# Changing a minibinder against RimI

The target is the bacterial ribosomal protein S18 acetylase RimI.

Target sequence: MPNEILIRLAEMRDALAITEFNRAMALETEQKKLIPEVISKGVNKLLNNPDLGFYVVAERDNEVIGSLMVTAEWSDWRNGLFWWIQSVYIKPDERRKGIYTKLYHFIRESANNNPSICGFRLYVEKTNILARNTYEALGMMETNYRIYEELKSDTRFYMDAI

Starting minibinder: DDVDEALERRIAELMSQLSPEQRERAEERLRRLAEVMRRMARAAARRDGGVSSAERRARRRRRYRQFLAMAIAIIKQVARQ

All structures here are computed, and every statement about binding is a prediction drawn from a modelled interface, not a measurement.

## Trial 1

Changing binder arginine 32 to valine and alanine 43 to glycine is expected to reduce affinity relative to the starting design, our first reference. Arg32 forms a salt bridge with target Glu11, despite lying near the positive target Arg13, whereas valine only grazes Glu11. Glycine gives up most of alanine's contact with target Asn48 and may loosen the helix. Either loss could matter, and neither change is kept.

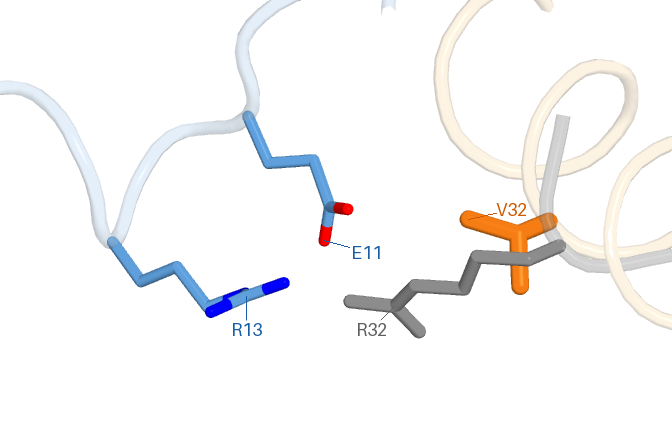
Binder arginine 32 (gray, the old side chain) to valine (orange, the new one), with target Glu11 and Arg13 in blue. Throughout, dashed lines are the polar contacts of just the one model drawn; the text follows the consensus of the predictions, so the two can differ.

## Trial 2

With arginine 47 to histidine and lysine 76 to tyrosine, predicted affinity is about the same. Histidine loses arginine's hydrogen bond to the target Asn48 backbone and its contact with Asn49. Tyrosine still rests against target Glu109 but cannot form lysine's salt bridge. These polar links appear dispensable, and the reference stays.

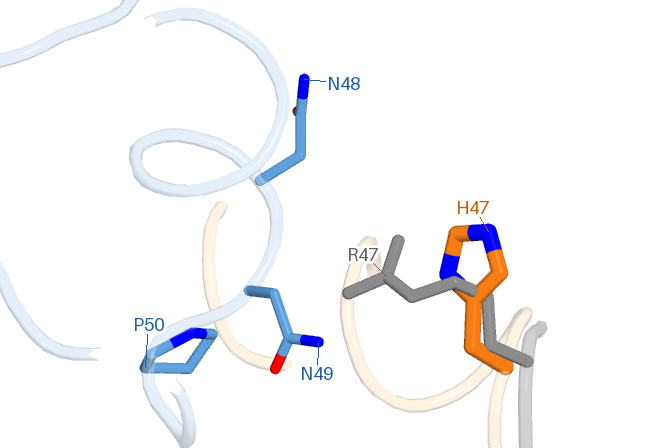
Arginine 47 to histidine, with target Asn48, Asn49 and Pro50.

## Trial 3

Arginine 32 to isoleucine, methionine 37 to phenylalanine, arginine 47 to lysine and alanine 73 to leucine make the design far less likely to bind, by the model. No reliable bound arrangement emerges, so new contacts cannot be read. In the reference, Ala73 lies against target Phe106 and Glu109, where leucine may not fit. Isoleucine also removes the charge that pairs with target Glu11. All four changes are dropped.

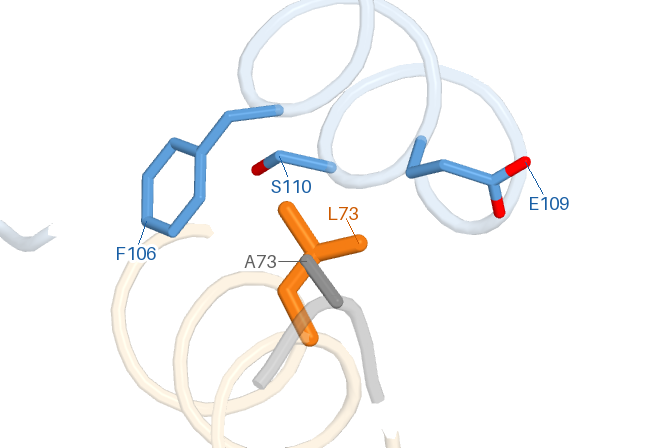
Alanine 73 to leucine, with target Phe106, Glu109 and Ser110.

## Trial 4

The variant with valine 36 to alanine and arginine 65 to asparagine is expected to be a weaker binder. Valine touches target Leu9 and Glu11, but alanine reaches only Glu11, giving up a hydrophobic contact. Asparagine trades arginine's contact with target Pro115 for a faint one with Asn114. The reference is unchanged.

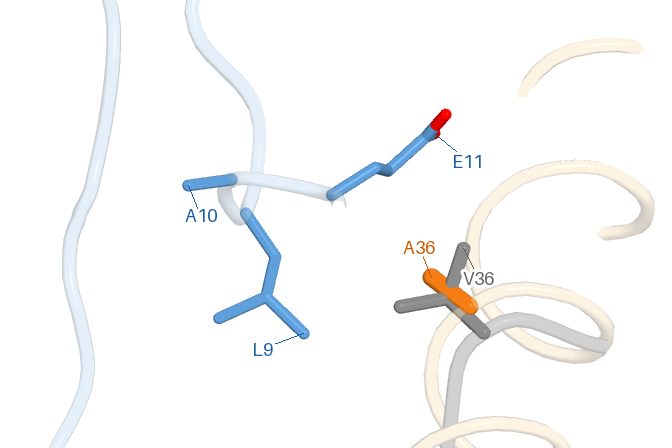
Valine 36 to alanine, with target Leu9, Ala10 and Glu11.

## Trial 5

Arginine 32 to serine, methionine 37 to tyrosine, arginine 47 to leucine and glutamine 66 to tyrosine are together expected to reduce affinity. Binder Tyr66 lies against target Phe54 and Trp83 and hydrogen-bonds to the latter, while binder Arg62 gains a salt bridge with target Asp51.

The losses apparently outweigh these gains. Ser32 cannot keep the salt bridge to target Glu11, Leu47 loses the hydrogen bond to target Asn48, and Tyr37 finds no lasting partner. Binder Gln77 also lets go of target Ile7. The set is discarded.

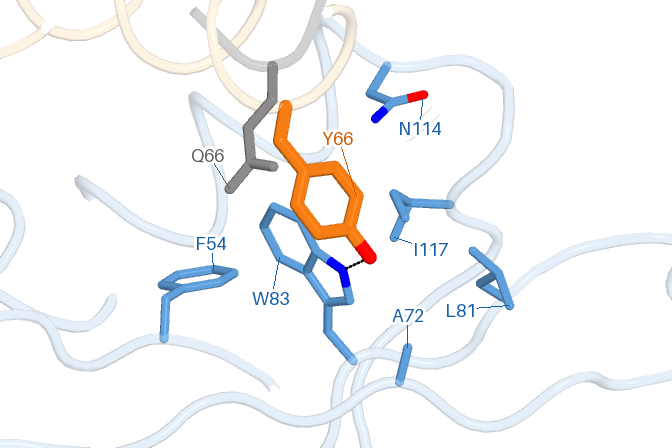
Glutamine 66 to tyrosine, with target residues including Phe54, Trp83 and Asn114.

## Trial 6

Predicted affinity holds roughly level with arginine 65 to glutamate, glutamine 66 to arginine, isoleucine 74 to valine and glutamine 81 to leucine. Glu65 loses touch with target Pro115, while Arg66 adds a hydrogen bond to the target Pro50 backbone. Val74 and Leu81 preserve the contacts with target Phe106 and Glu4, respectively. Gains and losses may cancel, and the reference stands.

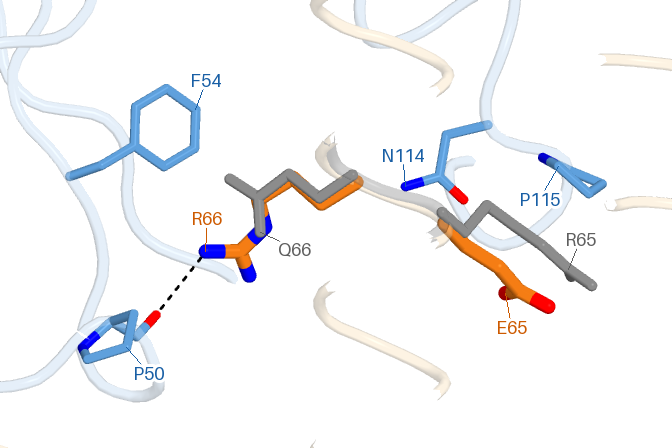
Glutamine 66 to arginine and arginine 65 to glutamate, with target Pro50, Phe54, Asn114 and Pro115.

## Trial 7

When arginine 32 to glutamate is paired with methionine 40 to phenylalanine, predicted affinity decreases. The charge reversal turns attraction to target Glu11 into likely repulsion. Phenylalanine keeps methionine's contact with target Pro50, but binder Ala44 loses its own. A new hydrogen bond from binder Arg39 to the target Leu47 backbone does not appear to compensate, and the pair is dropped.

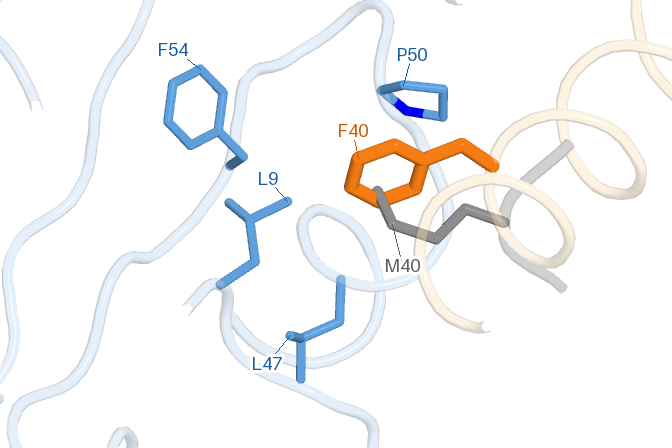
Methionine 40 to phenylalanine, with target Leu9, Leu47, Pro50 and Phe54.

## Trial 8

Arginine 10 to glutamate and glutamine 66 to valine leave the design less likely to bind, by the model. The direct contacts explain little. Arg10 has no stable partner in the reference, and Glu10 only brushes target Asn113. Position 66 swaps a faint contact with target Phe54 for one with Asn114. The cost may be indirect, since binder Gln77 loses its contact with target Ile7, including the backbone hydrogen bond. Neither change is kept.

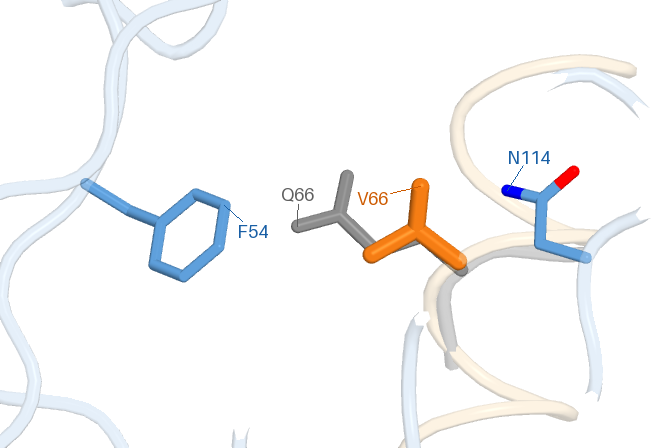
Glutamine 66 to valine, with target Phe54 and Asn114.

## Trial 9

Valine 3 to alanine, arginine 25 to glutamate, valine 36 to alanine and arginine 56 to alanine give what is expected to be a weaker binder. Ala3 no longer reaches target Pro115. Glu25 gives up arginine's contact with target Met1 and brings a negative charge near target Glu4. Position 56 is away from the interface either way. As in trial 4, Ala36 misses target Leu9, which suggests that valine's bulk is useful there. The reference stays.

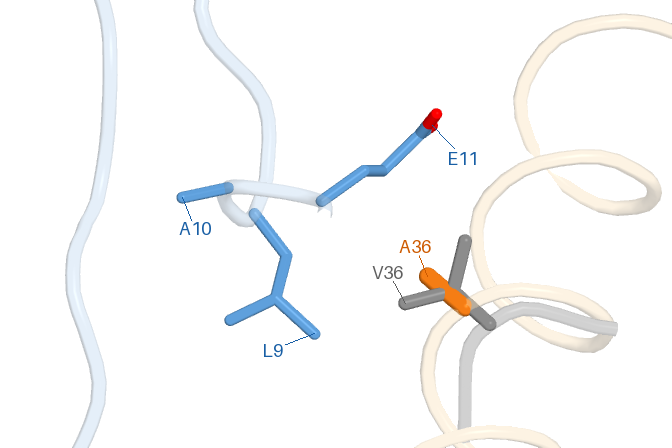
Valine 36 to alanine, beside target Leu9, Ala10 and Glu11.

## Trial 10

Predicted affinity decreases sharply with arginine 10 to serine and alanine 69 to leucine. The model cannot place this variant with any confidence. Arg10 has no lasting target contact in the reference, whereas Ala69 sits directly against target Ser110 and Asn113. Crowding by leucine is therefore the likelier cause, although it is not tested alone. Both changes are dropped.

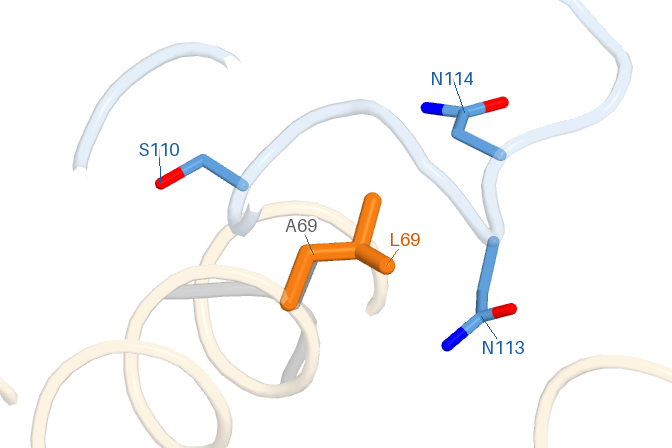
Alanine 69 to leucine, with target Ser110, Asn113 and Asn114.

## Trial 11

Arginine 63 to glutamine and lysine 76 to alanine are expected to leave affinity about where it is. Position 63 only skims target Pro50 before and after. Alanine loses the salt bridge and most of the contact with target Glu109. This agrees with trial 2 in suggesting that the bridge adds little, perhaps because water competes for both charges. The reference is retained.

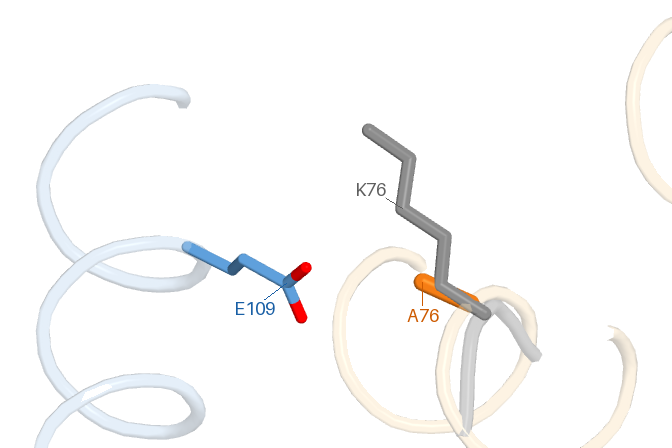
Lysine 76 to alanine, with target Glu109.

## Trial 12

Combining arginine 32 to leucine with glutamine 66 to methionine is expected to reduce affinity. Methionine makes fuller contact with target Phe54, but leucine abandons target Glu11, and binder Gln77 loses its hydrogen bond to target Ile7. The pair is discarded. Every variant lacking Arg32 so far has fared worse, which points to its salt bridge, though other changes accompany each replacement.

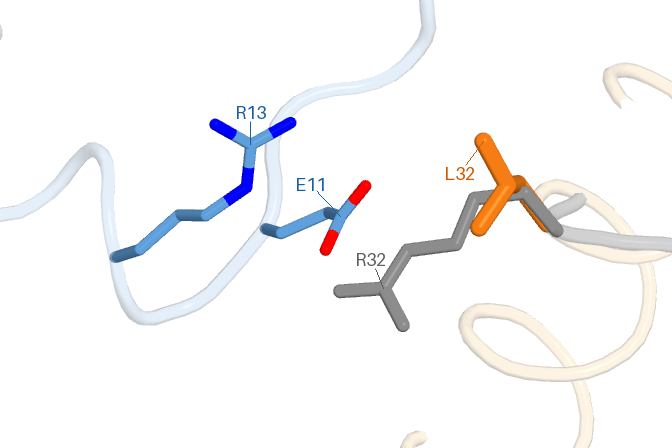
Arginine 32 to leucine, with target Glu11 and Arg13.

## Trial 13

With methionine 70 to glutamine and isoleucine 72 to methionine, the design is expected to be a much weaker binder. No dependable complex is predicted, so only the old contacts offer clues. Met70 lies against target Leu9 and Phe54, a hydrophobic patch that would poorly satisfy glutamine's polar amide. Replacing Ile72 could also disturb its fit against target Glu109 and Asn113. Neither change goes forward.

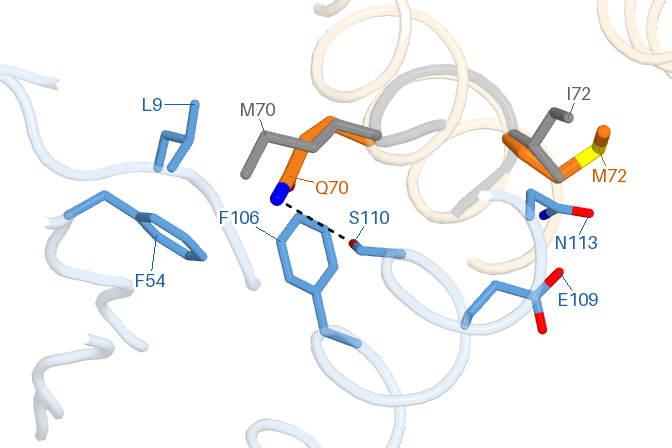
Methionine 70 to glutamine and isoleucine 72 to methionine, with target Leu9, Phe54, Phe106, Glu109, Ser110 and Asn113.

## Trial 14

Predicted affinity decreases with arginine 25 to leucine and methionine 40 to isoleucine. Leucine loses the contact with target Met1, and nearby binder Arg29 loses its hydrogen bond to the target Ile7 backbone. Isoleucine, like phenylalanine earlier, keeps the contact with target Pro50 without adding another. The reference stays.

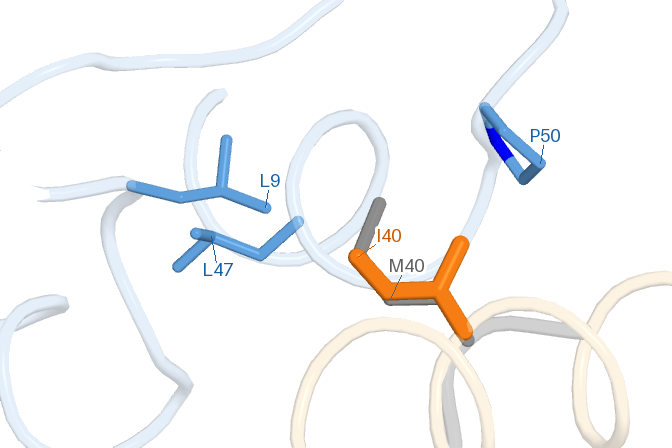
Methionine 40 to isoleucine, with target Leu9, Leu47 and Pro50.

## Trial 15

Methionine 70 to phenylalanine and lysine 76 to valine are expected to enhance affinity. The aromatic ring keeps methionine's contacts with target Leu9 and Phe54 and extends to Phe106 and Ser110. Binder Gln66 also gains contact with target Trp83 and a hydrogen bond to Asn114. Valine touches target Glu109 without a salt bridge.

Earlier variants at position 76 made little difference, so better filling of the hydrophobic patch is the likelier source of the gain. Both changes enter the new reference.

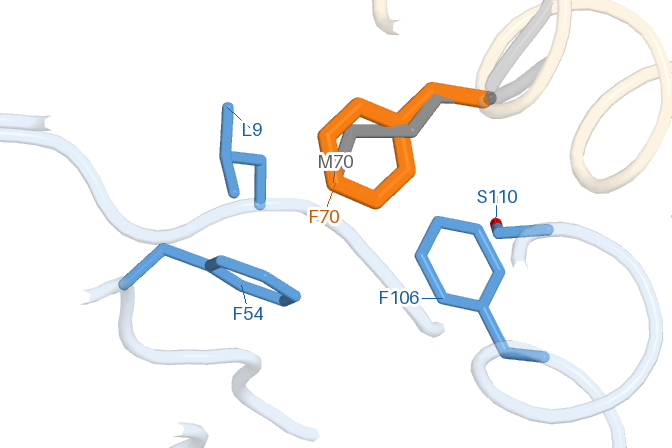
Methionine 70 to phenylalanine, with target Leu9, Phe54, Phe106 and Ser110.

## Trial 16

Alanine 69 to glutamine, together with phenylalanine 70 back to methionine, makes the design far less likely to bind, by the model. No trustworthy placement is found. The reversion removes the ring's broad contact, but the starting design docks with methionine, so suspicion falls on glutamine. As with leucine in trial 10, a larger side chain probably lacks room against target Ser110 and Asn113. The reference keeps Ala69 and Phe70.

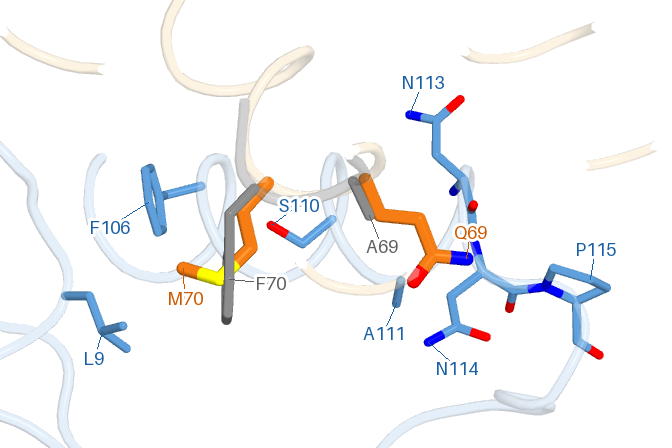
Phenylalanine 70 to methionine and alanine 69 to glutamine, overlaid on the reference's pose, with target residues including Leu9, Phe106, Ser110 and Asn113.

## Trial 17

With methionine 40 to arginine and isoleucine 74 to threonine, predicted affinity increases. Arginine preserves the contact with target Pro50 and adds hydrogen bonds to the backbone of target Leu46, Leu47 and Gly53. Its long stem can stand in for methionine while its tip donates to carbonyl oxygens, which the hydrophobic replacements could not do.

This plausibly outweighs threonine's fainter contact with target Phe106 and binder Gln66's loss of target Trp83 and Asn114. Both changes are carried forward.

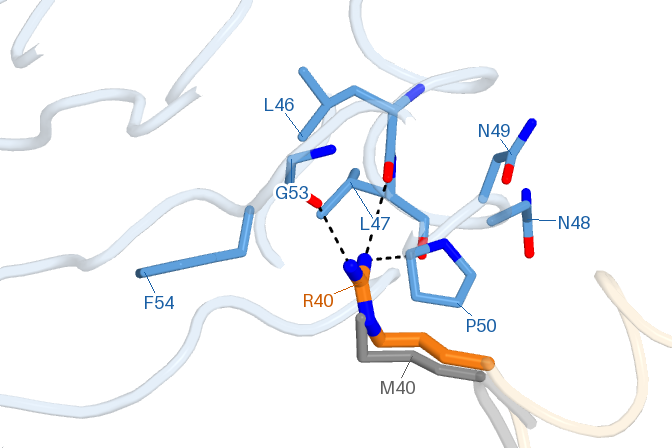
Methionine 40 to arginine, with target residues including Leu46, Leu47, Pro50 and Gly53.

## Trial 18

The variant with alanine 43 to leucine, arginine 47 to asparagine, serine 52 to proline and arginine 65 to isoleucine is expected to be a stronger binder. Leu43 extends alanine's contact with target Asn48 to Pro50. Asn47 exchanges arginine's hydrogen bonds to target Asn48 and Asn49 for one to Asp51. Pro52 sits in a binder loop clear of the target, and Ile65 makes only glancing contacts around target Asn114.

Elsewhere, binder Arg25 and Arg29 gain salt bridges with target Glu4, and binder Arg39 reaches target Met12. Binder Arg29 loses its hydrogen bond to target Ile7, and binder Arg40 loses those to target Leu46 and Leu47. No single change can be credited, and all four are kept.

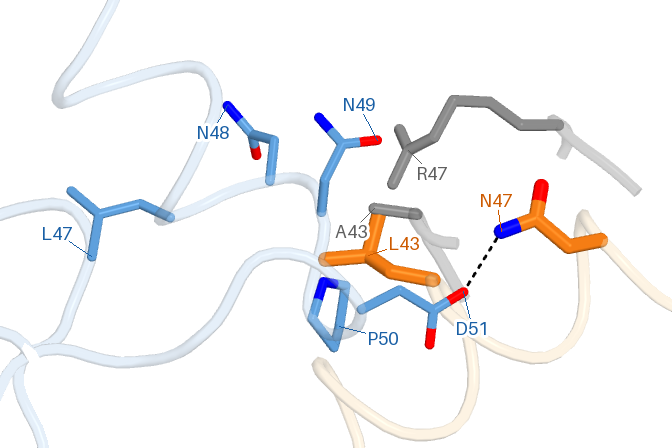
Alanine 43 to leucine and arginine 47 to asparagine, with target Leu47, Asn48, Asn49, Pro50 and Asp51.

## The resulting design

The best design overall comes from trial 18 and includes the changes from trials 15 and 17. It is expected to be a much stronger binder than the start, and its interface is modelled with confidence.

Final minibinder: DDVDEALERRIAELMSQLSPEQRERAEERLRRLAEVMRRRARLAARNDGGVPSAERRARRRRRYIQFLAFAIATIVQVARQ

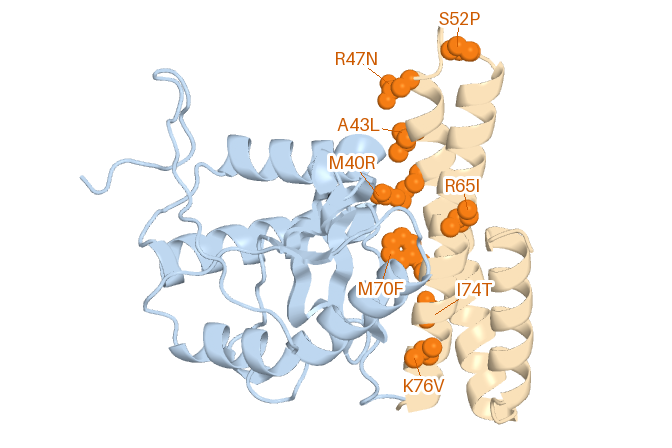
The whole final complex, with the target in pale blue, the binder in pale orange and side chains that differ from the start as orange spheres.

## What RimI wants from a binder

The predictions favor a hydrophobic center around target Leu9, Phe54, Trp83 and Phe106. Phenylalanine at binder position 70 fills it, while binder Leu33 and Val36 also cover Leu9. Alanine suits binder positions 69 and 73, where the helix lies close against target Ser110 and its neighbors.

Around that center, the predictions favor well-placed polar side chains. Binder Arg32 pairs with target Glu11 and, in the final design, Glu59. Binder Arg25 and Arg29 pair with target Glu4, and binder Gln77 holds the target Ile7 backbone. The target loop around Pro50 suits arginine at binder position 40, which offers both nonpolar contact and hydrogen bonding, alongside leucine at 43 and asparagine at 47. Binder position 76 appears tolerant and needs no charge.

The changes to avoid, by these predictions, are added bulk at binder position 69 and possibly 73, a polar residue at 70, a smaller one at 36, and loss of arginine at 25 or 32. Because changes always come in groups here, each of these preferences is an inference.